# Fitting a nanobody to a thioredoxin-like protein

How can one binder suit a surface that is both charged and greasy? The site considered here, on a thioredoxin-like protein from Dielma fastidiosa, is largely helical and mixes acidic and basic side chains with hydrophobic ones. Covering nonpolar surface is generally favorable, but a charge that loses its water needs a polar partner in return.

The structures and binding outcomes below are computed predictions, and experiments might disagree.

Target sequence: MKKFKLIQLNGDVCAGCAQNLPVVRQVLANRDDCDFVEIGELEEIAKIVRRYGLTHLPALVLLGNNEFIGEVHGYQPEEILAVWLDAKIEQFNRQGERA

Starting nanobody (VHH): QVQLVESGGGLVQPGGSLRLSCAASGSDFSDNIMGWYRQAPGKQRELVAHISSRGRTNYADSVKGRFTISRDNAKNTVYLQMNSLKPEDTAVYYCNELVVRDVGPNFRVERGSDSWGQGTQVTVSS

This is the structural model for those sequences.
Amino acid sequence: MKKFKLIQLNGDVCAGCAQNLPVVRQVLANRDDCDFVEIGELEEIAKIVRRYGLTHLPALVLLGNNEFIGEVHGYQPEEILAVWLDAKIEQFNRQGERA
Amino acid sequence: QVQLVESGGGLVQPGGSLRLSCAASGSDFSDNIMGWYRQAPGKQRELVAHISSRGRTNYADSVKGRFTISRDNAKNTVYLQMNSLKPEDTAVYYCNELVVRDVGPNFRVERGSDSWGQGTQVTVSS
């Protein structure tokens, strides 16, 4: 199990979420610290919403050590998503170094 | 205040190379994500490359395989090696810190410095 996990929430309620898949694959191609999971089943999405207290349904959820550390709504181009992922992961890692 | 100074631009033929430098004064960039933007006449400024504090990089599709971003934290400097230059690479190039700011349930990538530097002009013409 890798330290980070990026979850894409697919479904009828998020028509734009599937547009992120090619972008996510490009962003994740050059790193080995983040797992990727697609979830499209309503019951599994509901578990995610409940577990992390989401009030809006995001396109992507980022976990570090199974803790929520960020979310993405709608479509994001590769260069923007890449900065976001680096920033969130490095912020999480820096907090752990101080502990 | 942090001052960002871009240099290394110039006039070059198609297929040529240039190396841009971005030097910071006033503070240490070693924990920061740094990016290169470019702005062609009449166009919006666009992010072309970034490098994370741990050295991870990403590039816009238009420059992948031709541009390489790097950093030297001891010199507080970021570089952009530009190879196989094309006329469409003609622009003023700027560097800045990239900051991810949560905006409600979403996010924005913003610049860390309040102002842009003067930039460095790159012109690719035969």
């Amino acid at each position: 199990m890798k330290k980070f996990k990026l979850i894409q929430l697919n479904g009828d309620v998020c028509a734009g979420c599937a547009q992120n898949l090619p972008v996510v694959r490009q962003v994740l191609a050059n790193r080995d610290d983040c797992d990727f999971v697609e979830i499209g089943e309503l019951e599994e999405i509901a578990k995610i919403v409940r577990r992390y207290g989401l009030t809006h349904l995001p396109a992507l959820v980022l976990l570090g050590n199974n803790e929520f550390i960020g979310e993405v709504h709608g479509y994001q181009p590769e260069e923007i998503l890449a900065v976001w992922l680096d920033a969130k992961i490095e912020q999480f890692n820096r907090q752990g170094e101080r502990a | 205040q942090v001052q960002l100074v871009e240099s290394g631009g110039g006039l070059v033929q198609p297929g040529g190379s240039l190396r841009l430098s971005c030097a910071a004064s006033g503070s240490d960039f070693s924990d920061n994500i740094m990016g290169w933007y470019r702005q062609a006449p009449g166009k919006q400024r666009e992010l072309v490359a970034h490098i994370s504090s741990r050295g991870r990089t990403n590039y816009a599709d238009s420059v992948k395989g031709r541009f390489t971003i790097s950093r030297d934290n001891a010199k507080n400097t970021v570089y952009l090696q530009m190879n196989s230059l094309k006329p469409e690479d003609t622009a003023v190039y700027y560097c800045n810190e990239l900051v991810v700011r949560d905006v409600g349930p979403n996010f924005r990538v913003e610049r860390g410095s309040d102002s842009w530097g003067q930039g460095t002009q790159v012109t690719v013409s035969s």

Numbering runs sequentially along each chain, with no antibody scheme. Each step makes substitutions in the parent, the best binder so far, and is judged against it. Target residues are always marked as such; all others belong to the binder, whose binding loops are CDR1, CDR2 and CDR3.

## Step 1: Positions 53 and 98

Problem: With S to T at position 53 and L to V at position 98, is the nanobody a better binder than the starting design?

Solution: Yes, it is predicted to be better, and it becomes the parent. In CDR2, T53 keeps serine's hydrogen bonds to target E90 and, with an extra methyl group, also rests against that residue. In CDR3, the shorter V98 still reaches target V83. Elsewhere, A60 meets target E79, while R54 loosens from target E90 and V100 leaves target V83. A snugger fit at position 53 may help, but neither substitution is tested alone.

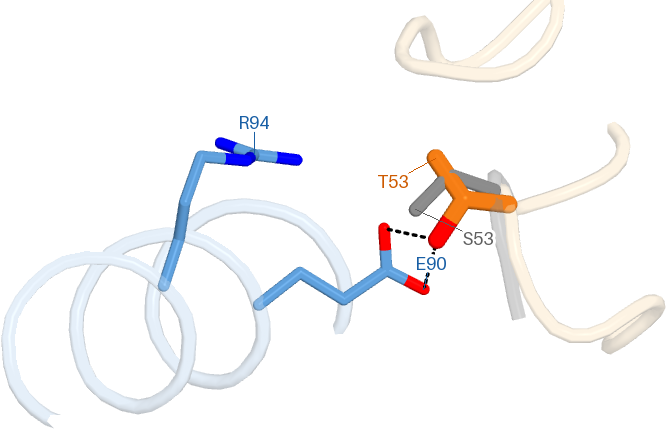
S to T at position 53 beside target E90 and R94, with the old side chain gray, the new one orange and target residues blue. Dashes in these pictures mark polar contacts in a single prediction; only those that persist from model to model count as bonds in the text.

## Step 2: Positions 98 and 107

Problem: Would V to I at position 98 and F to V at position 107 hurt how this binder sticks?

Solution: Yes, they are predicted to hurt, so the parent stays. I98 touches target V83 just as valine does. The parent's F107, in CDR3, lies against target V72, Q76, I80 and W84, whereas V107 retains only target V72 and W84. Poorer coverage of this mostly hydrophobic patch is the likely cost, despite a new contact between L47 and target E79.

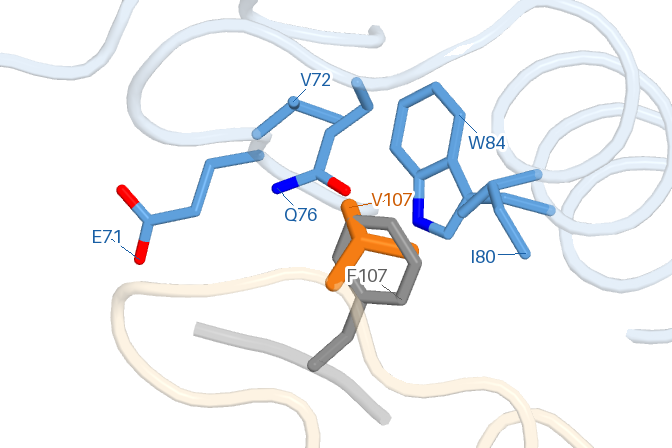
F to V at position 107, with target V72, Q76, I80 and W84.

## Step 3: Positions 59 and 107

Problem: How is binding affected by Y to R at position 59 and F to N at position 107?

Solution: Very negatively, in the prediction, and neither is kept. Position 59, in CDR2, only grazes target E79 with either side chain. N107 gives up the ring's packing and merely brushes target Q76. A small polar amide is probably a poor cover for the hydrophobic patch, even though V100 and V103 now reach target V83 and W84, respectively.

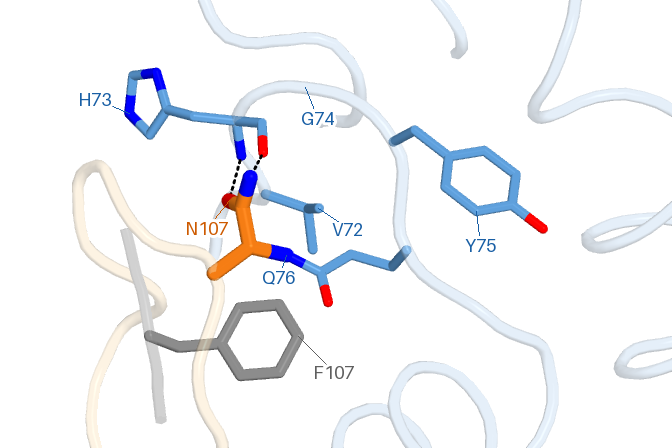
F to N at position 107 near target V72, H73 and Q76, with the old binder laid onto the new pose.

## Step 4: Positions 53 and 54

Problem: What consequence do T to S at position 53 and R to E at position 54 have for binding?

Solution: Essentially none; predicted binding is about the same, and the parent stays. S53 loses threonine's packing but still hydrogen bonds to target E90, and now to target R94 too. Its neighbor R54 only skims the target, while E54 brings a negative charge near target E90. Meanwhile, D31 gains a salt bridge to target R94. These gains and penalties may cancel.

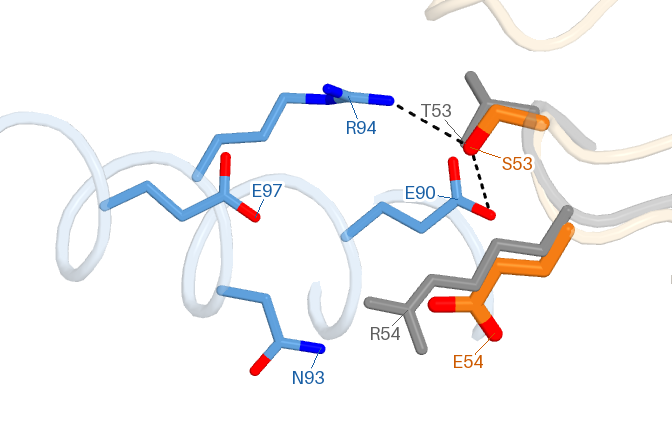
T to S at position 53 and R to E at position 54, with target E90, N93, R94 and E97.

## Step 5: Positions 59 and 106

Problem: Assume Y to R at position 59 and N to L at position 106 are introduced. Is binding predicted to drop?

Solution: No, it is predicted to rise, and this design becomes the parent. In CDR3, L106 settles against target H73, which N106 hardly reaches; leucine offers a nonpolar surface to the histidine ring. Position 59 goes from a glancing contact to a backbone hydrogen bond with target E79. That glutamate also gains hydrogen bonds from H50 and trades contact with A60 for L47. Either substitution could drive the gain. Since R59 is tolerated here, N107 looks the likelier cause of the loss in step 3.

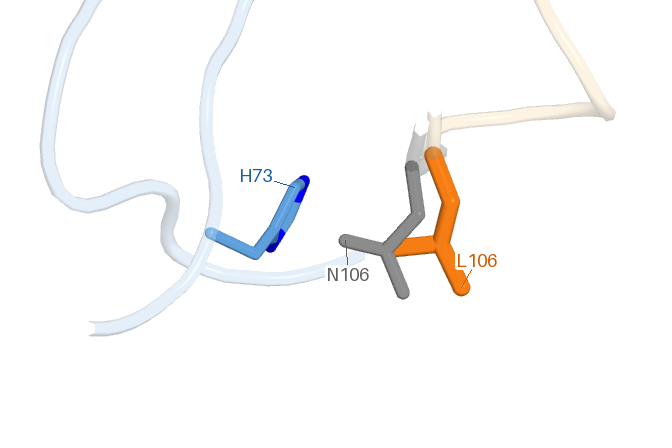
N to L at position 106, with target H73.

## Step 6: Positions 56 and 58

Problem: Which direction does binding move with R to K at position 56 and N to L at position 58?

Solution: Sharply downward, as modelled, so the parent stays. In CDR2, R56 hydrogen bonds to the backbone of target N30 and lies along target R31 and D86. K56 loses these contacts yet remains near the like charge of target R31. L58 preserves asparagine's packing but cannot make its hydrogen bond to target E78, and H50 loses its bonds to target E79. The loss of polar partners probably explains the decline.

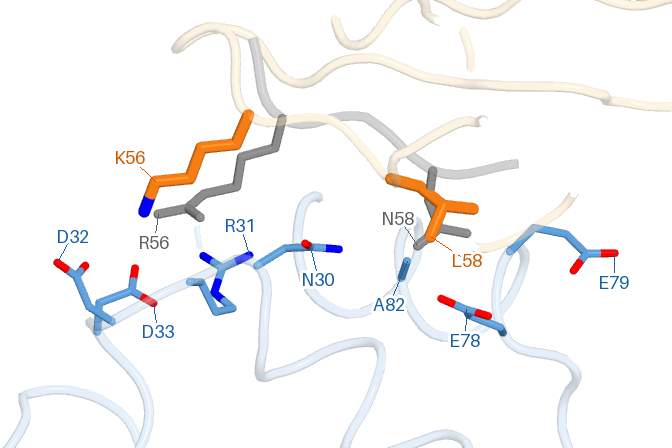
R to K at position 56 and N to L at position 58, with target N30, R31, E78, E79 and A82.

## Step 7: Positions 52 and 107

Problem: Is the version with S to G at position 52 and F to L at position 107 a better binder than the parent?

Solution: No, it is predicted to be far poorer and is set aside. S52, in CDR2, touches target D86 and hydrogen bonds to target E90; glycine, lacking a side chain, does neither. L107 reaches the same target residues as phenylalanine, though perhaps less fully. N58 also loses hold of target E78, and L106 of target H73. The missing hydroxyl, the missing ring or both could be responsible.

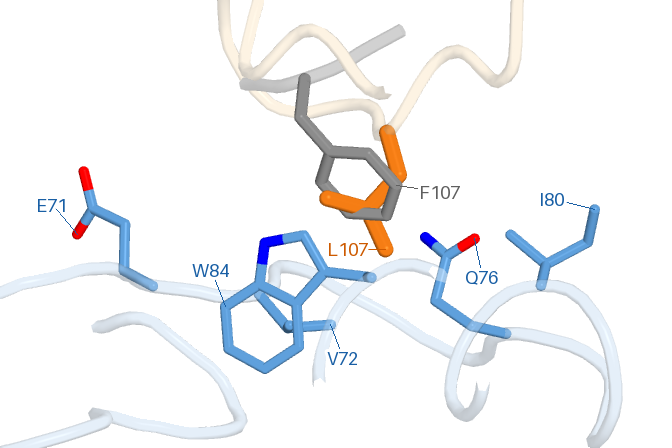
F to L at position 107, with target V72, Q76, I80 and W84.

## Step 8: Positions 52 and 100

Problem: Would S to R at position 52 and V to P at position 100 hurt the binder's grip?

Solution: Yes, they are predicted to hurt badly, and both are dropped. In the parent, S52 sits against target D86 and E90, and V100 in CDR3 covers target W84 and A87. The variant cannot be placed reliably, so its contacts are unknown. Arginine may be too bulky despite its complementary charge, and proline may distort the loop.

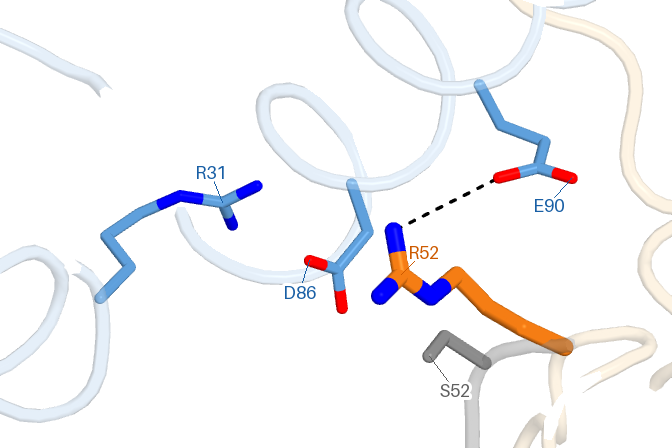
S to R at position 52, with target R31, D86 and E90.

## Step 9: Positions 33 and 107

Problem: How is binding affected by I to L at position 33 and F to S at position 107?

Solution: Negatively, by a large predicted margin, so the parent stays. In CDR1, L33 keeps isoleucine's contacts with target D86 and A87. S107 replaces the ring's broad packing with faint contacts to target G70, E71, W84 and K88. As in step 3, a small polar residue over the hydrophobic patch is the main suspect.

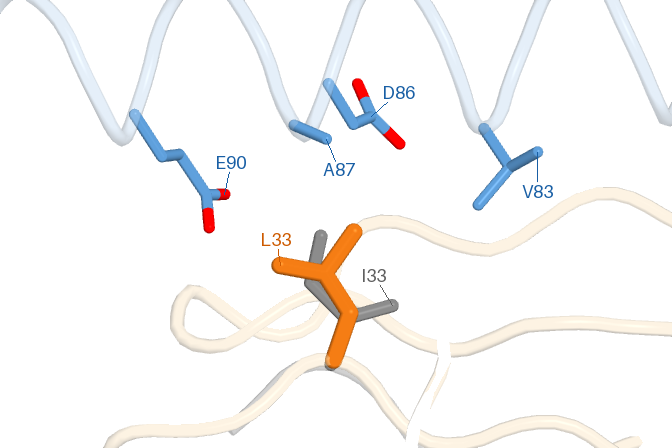
I to L at position 33, with target V83, D86, A87 and E90.

## Step 10: Positions 50 and 59

Problem: What do H to R at position 50 and R to N at position 59 mean for binding?

Solution: Predicted binding becomes much weaker, and neither is kept. The parent's H50, in CDR2, hydrogen bonds to target E79 and D86 while resting on target A82 and V83, and R59 has its backbone bond to target E79. No trustworthy arrangement emerges for the variant. A long arginine may not fit histidine's space, though N59 could contribute.

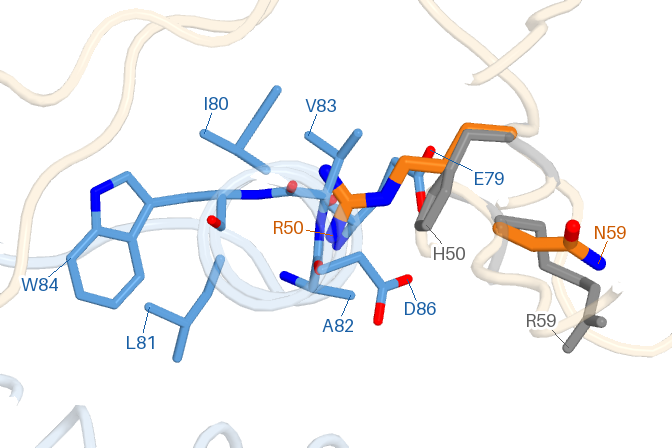
H to R at position 50 and R to N at position 59, laid onto the parent's pose near target E79, A82, V83 and D86.

## Step 11: Positions 31 and 53

Problem: Suppose D to Y at position 31 and T to R at position 53 are introduced. Is binding predicted to drop?

Solution: Yes, it is predicted to drop steeply, and the parent stays. In the parent, D31 in CDR1 makes a backbone hydrogen bond with target R94, and T53 fits against target E90. The variant's placement is too uncertain for contacts to explain the result. Both new side chains are larger, so crowding is one possibility.

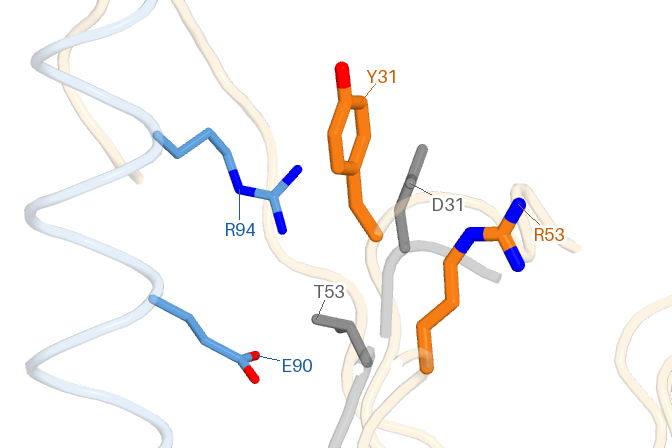
D to Y at position 31 and T to R at position 53, laid onto the parent's pose beside target E90 and R94.

## Step 12: Positions 59 and 100

Problem: Which way does binding move with R to K at position 59 and V to R at position 100?

Solution: Far downward, by prediction, so both are discarded. With no dependable model of this complex, the fate of position 59's bond to target E79 is unknown. Lysine at least preserves the charge, whereas R100 puts a long, charged group where valine meets the nonpolar target W84 and A87. That seems the greater disruption.

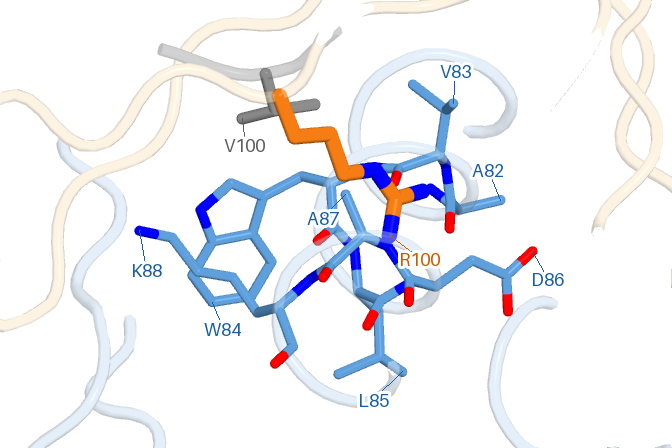
V to R at position 100, laid onto the parent's pose near target V83, W84, A87 and K88.

## Step 13: Positions 52 and 107

Problem: Do S to D at position 52 and F to Y at position 107 make a better binder than the parent?

Solution: No, the predicted binder is much poorer, and the parent stays. Its position on the target is unresolved, leaving only the parent's contacts as a guide. D52 would put a negative charge where serine meets target D86 and E90, and Y107 would add a hydroxyl at the hydrophobic patch. Either could be costly.

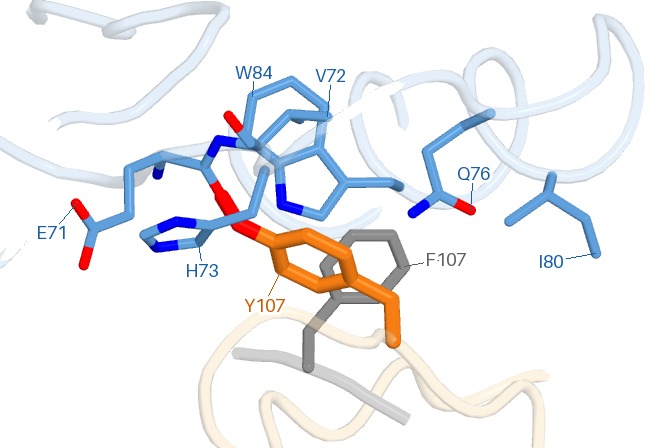
F to Y at position 107, with target V72, Q76, I80 and W84.

## Step 14: Positions 56 and 58

Problem: Would R to K at position 56 and N to Y at position 58 hurt how the binder sticks?

Solution: Yes, they are expected to hurt greatly, and neither carries forward. No reliable bound structure shows what replaces the hydrogen bonds from R56 to target N30 and from N58 to target E78. Lysine lacks arginine's broad, flat end group, and tyrosine may crowd asparagine's space. K56 also features in step 6, but position 58 changes both times, so their effects remain entangled.

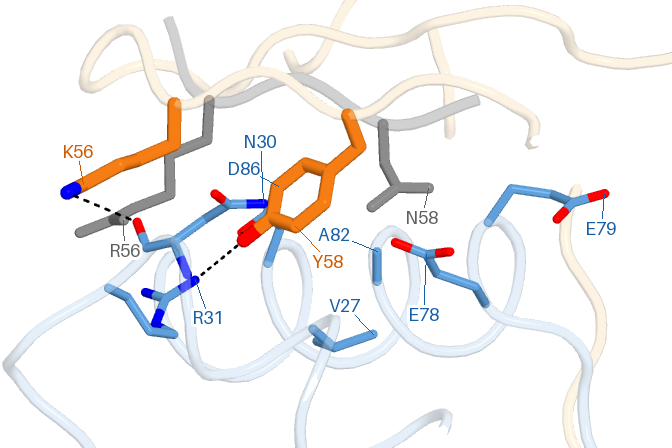
N to Y at position 58 and R to K at position 56, with target N30, R31, E78, E79 and D86.

## Step 15: Positions 53 and 107

Problem: How is binding affected by T to Y at position 53 and F to I at position 107?

Solution: The computed effect is strongly negative, so the parent stays. Y53 exchanges threonine's hydrogen bonding with target E90 for a bond to that residue's backbone, and also leans on target R94. I107 meets the same target residues as phenylalanine. I33 and S52 slip away from target D86, and N58 loses packing against target E78, perhaps because tyrosine's bulk shifts the binder. Other contacts appear, including a salt bridge from R54 to target E97, so the size of the loss is only partly explained.

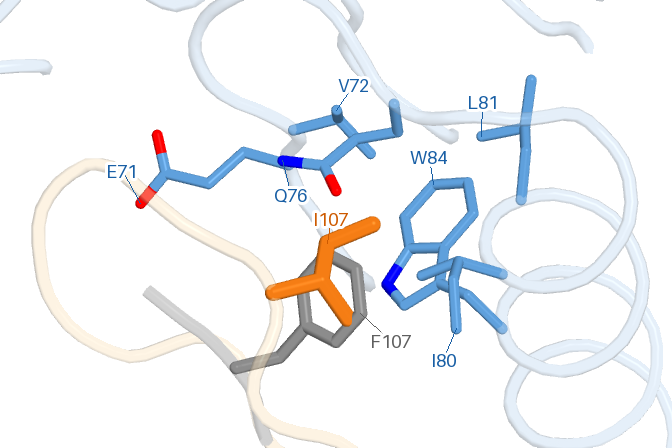
F to I at position 107, with target V72, Q76, I80 and W84.

## Step 16: Positions 33 and 59

Problem: What consequence do I to D at position 33 and R to K at position 59 have for binding?

Solution: Modelled binding becomes far weaker, and the parent is retained. The variant has no credible placement from which to read contacts. Aspartate would remove isoleucine's nonpolar contact with target A87 and set a like charge beside target D86, a plausible penalty. K59 is shared with step 12, however, and cannot be cleared.

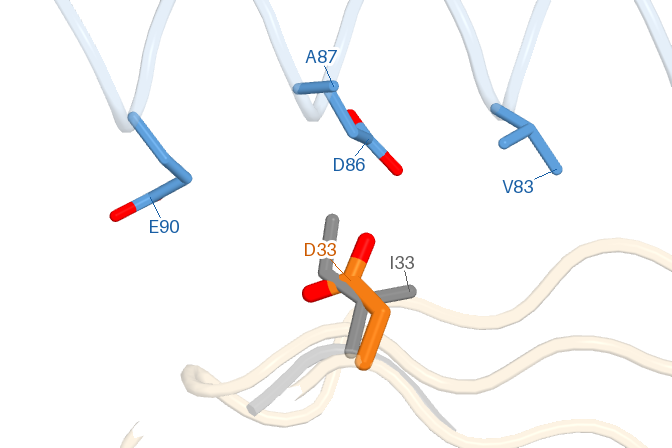
I to D at position 33, with target V83, D86, A87 and E90.

## The resulting design

The best design overall comes from step 5. It carries S to T at position 53, Y to R at position 59, L to V at position 98 and N to L at position 106. It is predicted to bind far better than the start, with a confidently modelled interface.

Final sequence: QVQLVESGGGLVQPGGSLRLSCAASGSDFSDNIMGWYRQAPGKQRELVAHISTRGRTNRADSVKGRFTISRDNAKNTVYLQMNSLKPEDTAVYYCNEVVVRDVGPLFRVERGSDSWGQGTQVTVSS

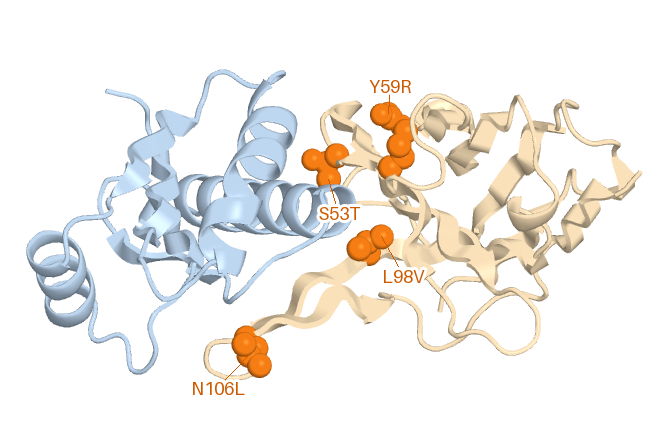
The whole final complex, with the target pale blue, the binder pale orange and side chains that differ from the start as orange spheres.

## What this target wants

Because every substitution comes paired with another, preferences at single positions are inferences.

In CDR3, the predictions favor hydrophobic coverage: F107 across target V72, I80 and W84, L106 against target H73, and valines at positions 98, 100 and 109 along the target helix. Every design that replaces F107 fares worse, even when the same neighbors are reached.

Against target E78, E79, D86 and E90, they favor compact hydrogen-bonding residues, namely H50, S52, T53 and N58, supported by R56, R59 and the nonpolar I33. Salt bridges from K64 to target E78 and from D102 to target K88 are present but untested.

The predictions argue against small polar residues at position 107, acids at positions 33 and 52, and bulky replacements at positions 50, 52, 53, 58 and 100. Although the site is rich in acids, added positive charge is not enough: the favored side chains fit the available space, give those acids hydrogen bonds and keep the hydrophobic patch covered.